# Reading a nanobody's interface with a DUF86 protein

The nanobody in this study covered a largely helical surface of a DUF86 domain-containing protein from Bacteroidales, where leucines and isoleucines lay among acidic residues, an arginine and a tryptophan. All structures and outcomes here were computed, not measured.

Target sequence: MSYNKELAINILKQIEKAILLIQNRTLEIHSASDFLTNPDNVEKLDAACMQFIAIGESLKGLDKVTNKELLSTDSNIPWSRIMGLRDIIAHHYFDIDAEEIWWIIENELEPLLKAVQAFIHKLSL

Starting nanobody: QLQLVESGGGLVQAGGSMRLSCAASRNRLLFEMGWHRQAPGKQRELVAKIELGIPKYADSVKGRFTISRDNTKNTVYLQMNSLKVEDTAVYYCAAESYFTNQTYWGQGTQVTVSS

Residues are numbered sequentially along each chain, without an antibody numbering scheme. Each design made one or two swaps in the binding loops (CDR1, CDR2 and CDR3) of the template, meaning the best nanobody so far, and was compared with it.

## The three loops on the helical face

With Leu52Ile + Tyr98Arg in place, the target was predicted to be engaged far worse than by the starting template. In CDR2, Leu52 had nestled among target Leu85, Ile88, Ile89, Ile96 and Ile101. In CDR3, Tyr98 had rested on target Leu85 and Ile104 and hydrogen-bonded to target Glu100. The variant could not be placed reliably, and this design could not separate the two swaps.

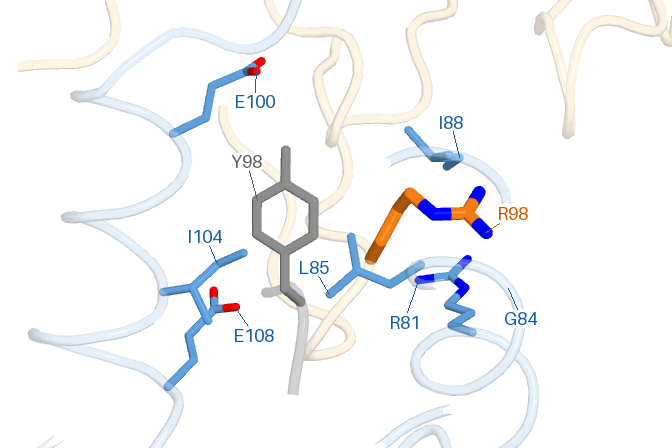
Tyr98Arg near target Leu85, Glu100 and Ile104, with the old side chain gray, the new one orange and target residues blue. Here and below, any dashes link polar atoms that lie close in one sampled model; the text goes by what most predictions agree on, which may be fewer bonds.

For Glu96Gln, the computed result was a gain in binding, and this design became the template. The CDR3 residue traded a salt bridge to target Arg81 for packing against it, while binder Leu30 gained contact with target Glu100. Since binder Glu32 already paired with that arginine, a second negative charge may have been of little use on an otherwise acidic surface.

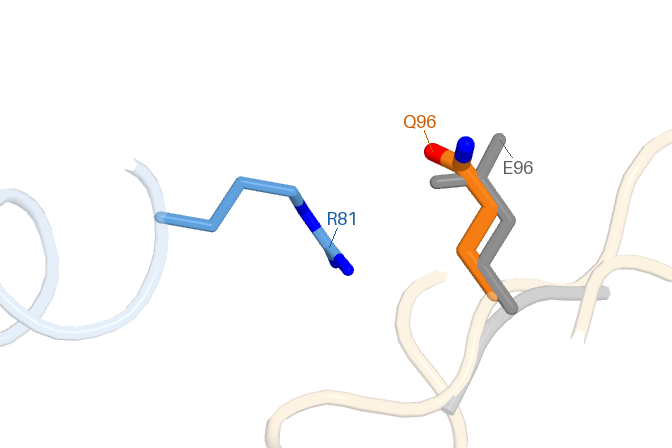
Glu96Gln beside target Arg81.

The Leu30Phe + Gly53Thr form was predicted to grip far less tightly. The nanobody shifted, carrying CDR1 residue 30 from target Glu99 and Trp103 to the patch around Leu85 and Ile89, two contacts that binder Leu52 lost. In CDR2, the Gly53 backbone had hydrogen-bonded to target Glu100, whereas threonine only grazed target His92. Either swap could have prompted the move.

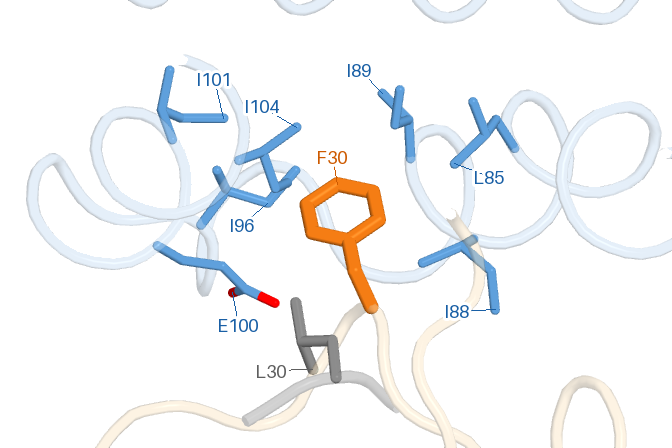
Leu30Phe among target Leu85, Ile88, Ile89 and Ile96, with the old binder laid onto the new pose.

The consequence of Ile54Glu for modelled complex formation was a large loss. This CDR2 isoleucine had lain against target Ile88, His92 and Asp95, and no dependable pose emerged with glutamate. A carboxylate would plausibly be unwelcome between a hydrophobic side chain and another acid.

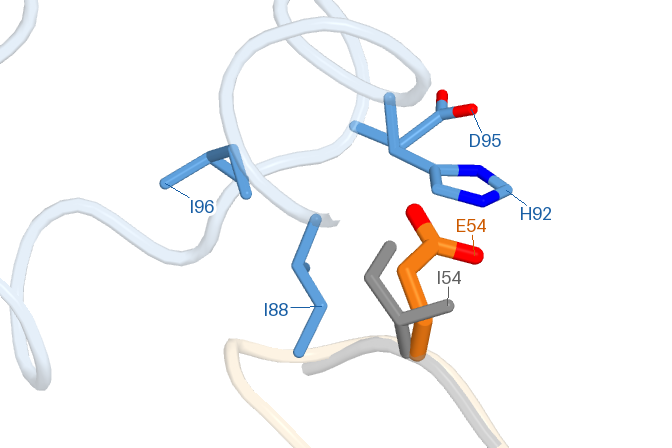
Ile54Glu laid onto the earlier pose, near target Ile88, His92 and Asp95.

Ser97Pro had a favorable effect on predicted binding and joined Gln96 in the template. Proline kept this CDR3 position's backbone hydrogen bond to target Arg81 but gave up serine's bond to target Glu108. Binder Ile54 gained contact with target Ile96, while binder Asn71 and Thr100 lost theirs with target Glu99 and Pro111, respectively. The contacts hardly explain the gain, but proline's ring may have held the loop in a suitable shape.

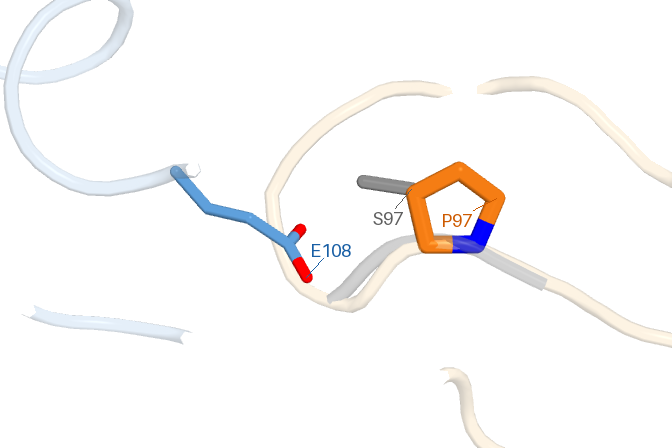
Ser97Pro beside target Glu108.

With Arg28Pro + Pro97Ser in place, modelled engagement was far worse than the template's, and the pose was uncertain. Arg28 in CDR1 had only brushed target Trp103, while Pro97 had bonded through its backbone to target Arg81. Serine had supported a defined complex before, so proline may have distorted CDR1, although that swap was not tested alone.

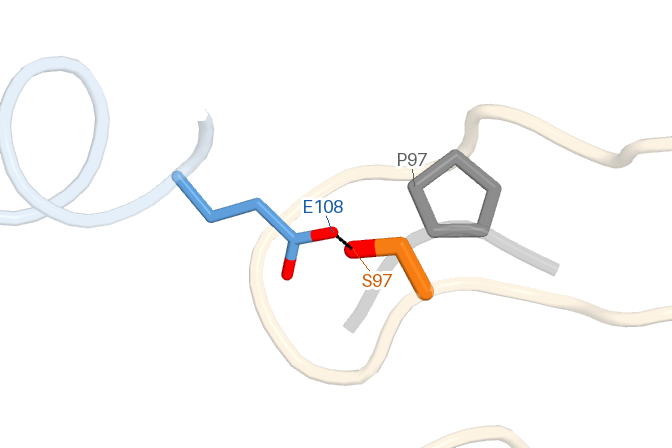
Pro97Ser beside target Glu108.

## The CDR3 pocket and the surface under CDR1 and CDR2

For Phe99Leu, the result was a large loss of predicted binding. Phe99 in CDR3 had reached into a pocket lined by target Phe52, Ile82, Leu85, Ile104, Leu109 and Leu112. Leucine yielded no trustworthy pose. Although hydrophobic, it probably lacked the bulk and flat shape to fill the space.

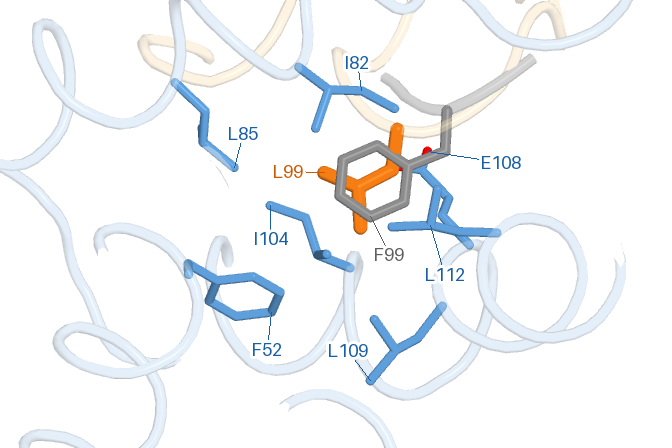
Phe99Leu among target Phe52, Ile82, Leu85, Ile104, Leu109 and Leu112.

The Leu30Phe form was expected to grip about as tightly as the template and was not carried forward. The ring met the same target residues as leucine, Glu99, Glu100 and Trp103, though binder Ile54 lost touch with target Ile96. This tolerance suggests that the earlier loss with Leu30Phe + Gly53Thr came from the threonine or the combination, bearing in mind that the template had since gained Pro97.

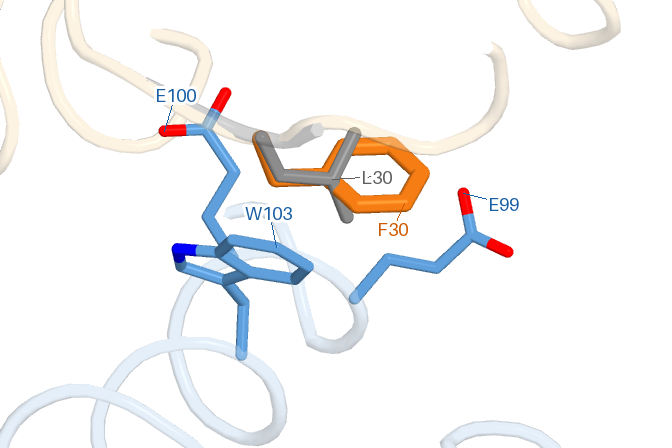
Leu30Phe beside target Glu99, Glu100 and Trp103.

Arg28Phe + Gly53Lys brought a large loss in computed complex formation, with no reliable placement. Arg28 had made only glancing contact with target Trp103, whereas the Gly53 backbone had bonded to target Glu100. Lysine might seem suited to this acidic area, but a side chain could crowd so close an approach. Both designs that replaced the glycine fared badly, though each carried a second swap.

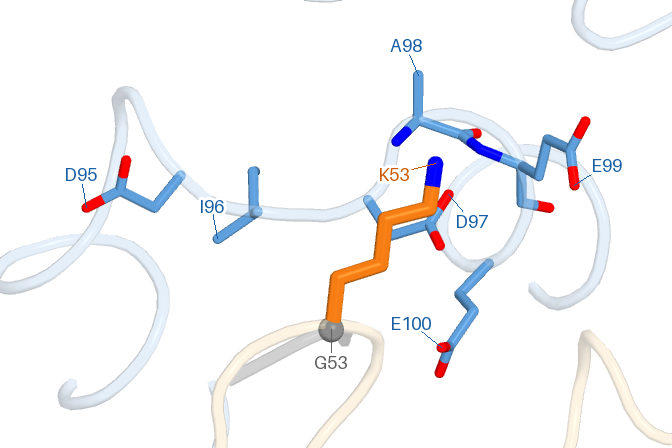
Gly53Lys laid onto the earlier pose, near target Asp95, Asp97, Glu99 and Glu100.

The predicted effect of Ile54Glu + Phe99Leu on binding was strongly unfavorable, as it had been for each swap alone. In a shifted pose, Glu54 found no lasting partner, and Leu99 kept target Ile82, Ile104 and Leu109 but lost Phe52, Leu85 and Leu112. CDR1 moved from target Trp103 toward His92 and Asp95, making new contacts that evidently did not compensate.

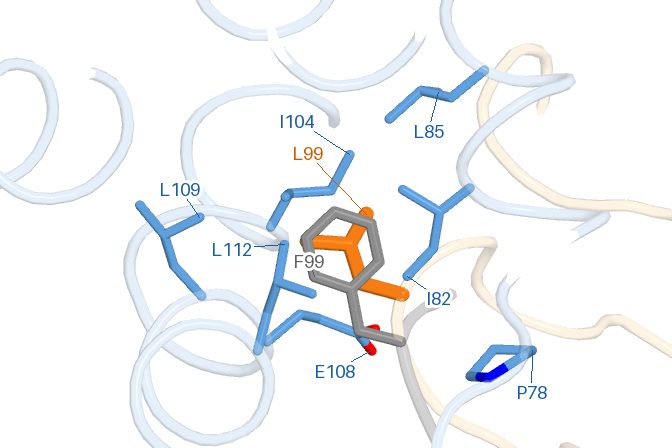
Phe99Leu near target Ile82, Ile104, Glu108 and Leu109.

## Along CDR3 and across to CDR2

With Gln96Val in place, the target was engaged far worse in the prediction. Glutamine had lain against target Arg81, which the shorter, branched valine scarcely reached. Binder Thr100 gained a backbone hydrogen bond to that arginine, but binder Leu30 lost target Trp103, and binder Ile54 lost target Ile88 and Ile96. Removing the original charge was apparently not enough: glutamine's length or polarity seemed to matter too.

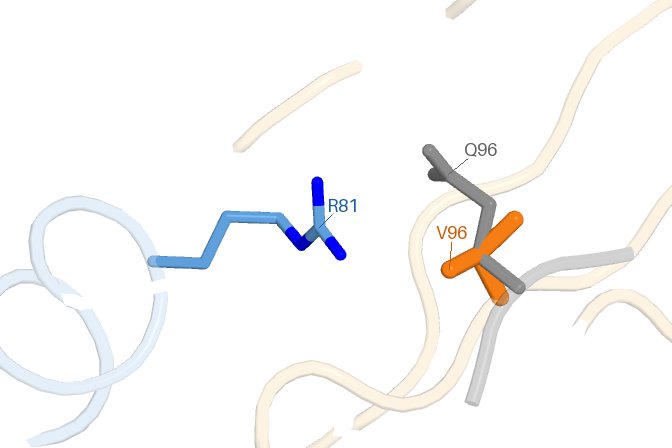
Gln96Val beside target Arg81.

For Phe99His, computed binding fell far below the template's, and no convincing pose emerged. Histidine retained a flat ring, but a smaller and more polar one, which probably suited the pocket around target Ile82, Ile104 and Leu109 poorly. Taken with the leucine result, this suggested a need for both size and hydrophobicity.

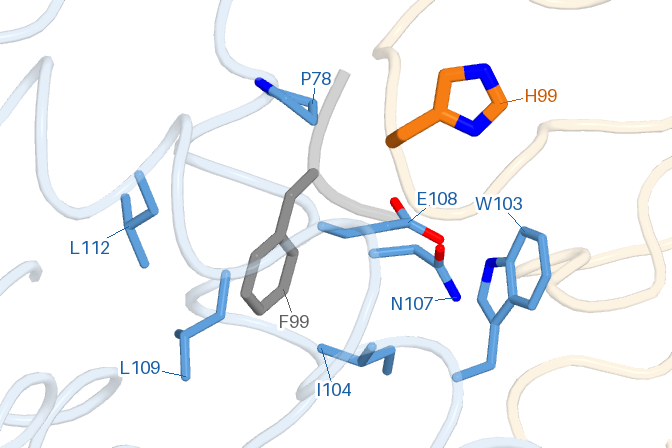
Phe99His laid onto the earlier pose, near target Ile104, Glu108, Leu109 and Leu112.

The Asn101Ile form was predicted to hold the target less tightly. This CDR3 position kept its backbone pairing with target Asn76 and its packing on Asn76 and Pro78, and added target Ile77. However, asparagine's hydrogen bond to the backbone of target Ser75 disappeared, as did binder Ile54's contact with target Ile96. On this target loop, a polar bond seemed worth more than extra hydrophobic surface.

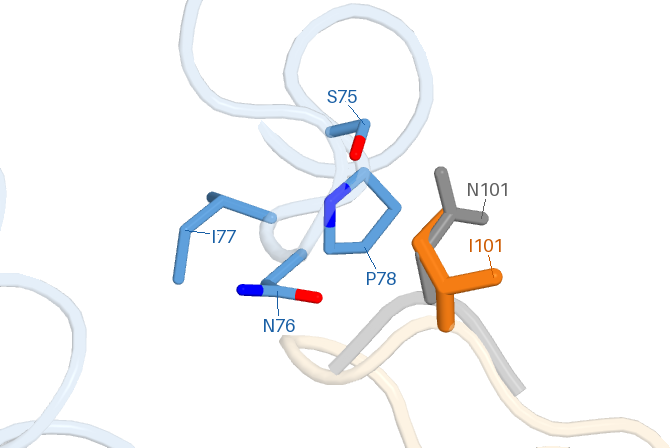
Asn101Ile beside target Ser75, Asn76, Ile77 and Pro78.

The consequence of Leu52Val was a large loss in predicted complex formation, with the pose left unresolved. Leucine had filled the patch around target Leu85, Ile89 and Ile101 while its backbone bonded to target Asp97 and Glu100. Valine is shorter and, like the isoleucine tried earlier, branches next to the backbone, so it may have been unable to do both jobs.

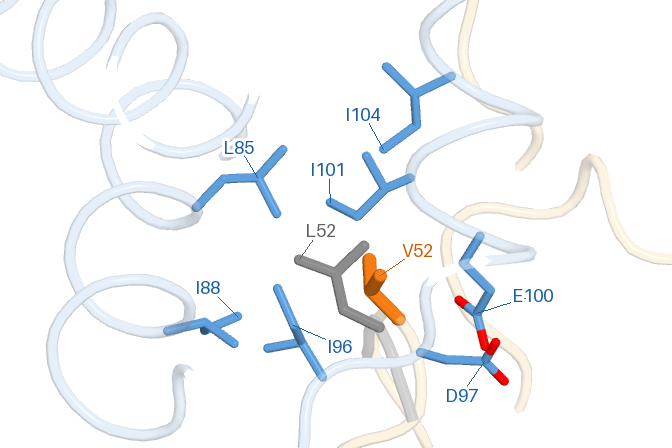
Leu52Val laid onto the earlier pose, near target Leu85, Ile88, Ile96 and Ile101.

Tyr98Arg alone had a strongly unfavorable effect on modelled binding and gave no credible pose. Target Glu100 and Glu108 offered possible partners for arginine, but it probably could not replace the tyrosine ring against target Leu85 and Ile104. This swap could account for the loss with Leu52Ile + Tyr98Arg, leaving the effect of the isoleucine unknown.

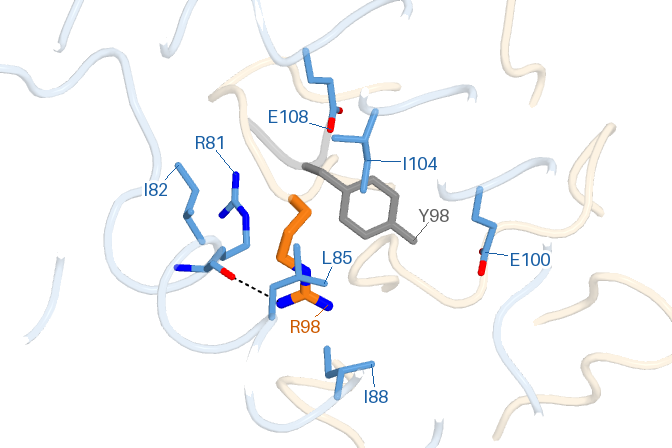
Tyr98Arg among target Leu85, Glu100, Ile104 and Glu108.

## Around the target's Trp103, His92 and Arg81

With Leu29Ile + Phe31Tyr in place, the target was predicted to be engaged better, and both swaps entered the template. The two CDR1 positions leaned on target Trp103 before and after, while binder Ile54 lost contact with target Ile96. A subtly better fit around the tryptophan is possible, but the contacts do not explain the gain, and neither swap can be credited alone.

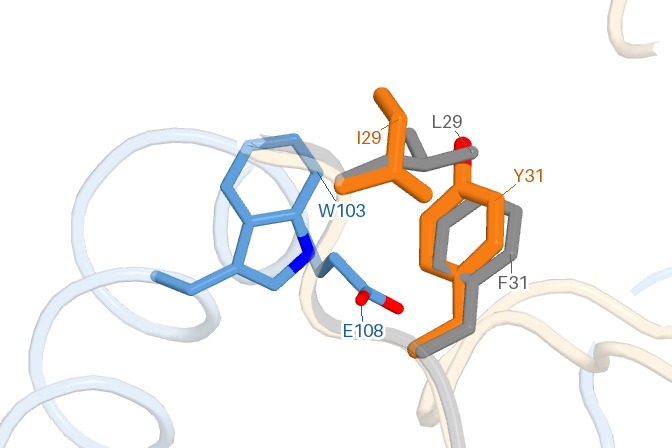
Leu29Ile + Phe31Tyr near target Trp103 and Glu108.

For Ile54Val, computed binding was roughly level with the template's, so isoleucine stayed. Valine preserved the packing on target Ile88, His92 and Asp95. Set beside the glutamate result, this suggested that nonpolar character mattered more here than exact length.

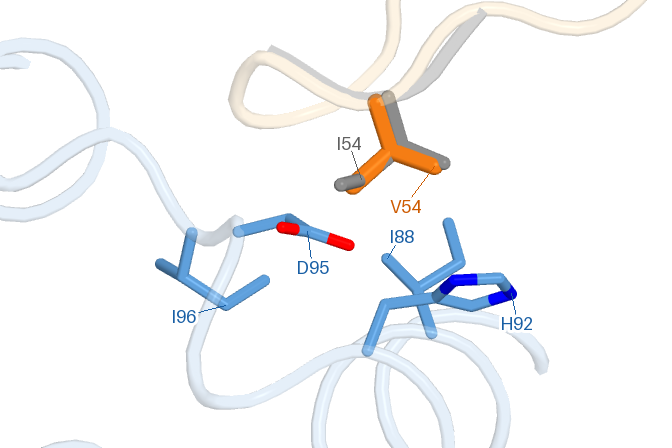
Ile54Val beside target Ile88, His92, Asp95 and Ile96.

The Tyr31Phe + Glu32Asp form was expected to grip far less tightly. In CDR1, residue 31 left target Trp103 and only skimmed target Glu100, while Asp32 kept the salt bridge to target Arg81 and also packed against it. The shorter acid may have pulled the loop out of position to reach its partner, but the two swaps were not separated.

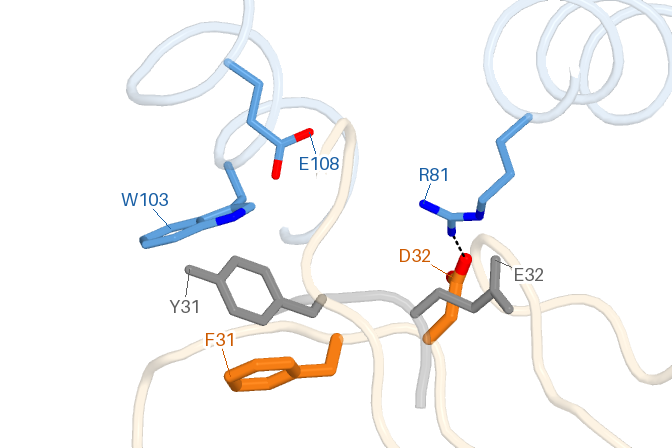
Tyr31Phe + Glu32Asp near target Arg81, Trp103 and Glu108.

## The whole interface

The best design carried Leu29Ile + Phe31Tyr + Glu96Gln + Ser97Pro. Its predicted binding ranked far above the starting nanobody's, and its interface was modelled with confidence.

Final nanobody: QLQLVESGGGLVQAGGSMRLSCAASRNRILYEMGWHRQAPGKQRELVAKIELGIPKYADSVKGRFTISRDNTKNTVYLQMNSLKVEDTAVYYCAAQPYFTNQTYWGQGTQVTVSS

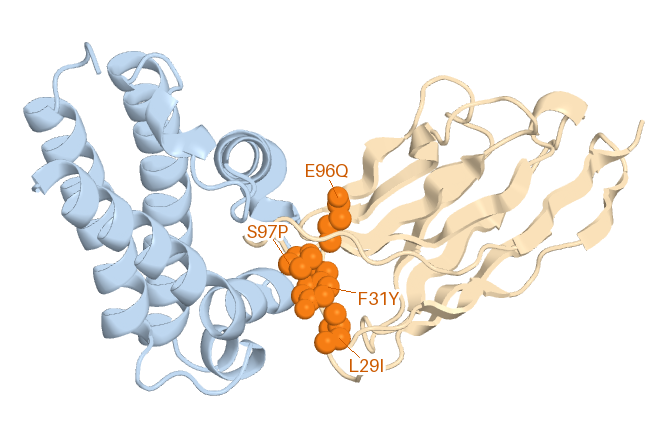
The final complex, with the target pale blue, the binder pale orange and side chains that differ from the start as orange spheres.

The predictions favored a binder that covered the target's hydrophobic surface with well-matched shapes: leucine at binder position 52, tyrosine at 98 and phenylalanine at 99. Position 54 accepted isoleucine or valine, and position 30 leucine or phenylalanine. Binder Ile29 and Tyr31 were favored as a pair against target Trp103.

Around target Arg81, the preferred binder residues were glutamate at 32 for the salt bridge, neutral glutamine at 96 and proline at 97. Binder Asn101 supplied a hydrogen bond to the target's loop backbone, and Gly53 seemed worth keeping, although the evidence at positions 32 and 53 came only from paired swaps.

The predictions argued against smaller or more polar side chains at binder position 99, valine at 52 or 96, and a hydrophobic replacement at 101. They also disfavored glutamate at 54 and arginine at 98, where a charge took the place of nonpolar packing.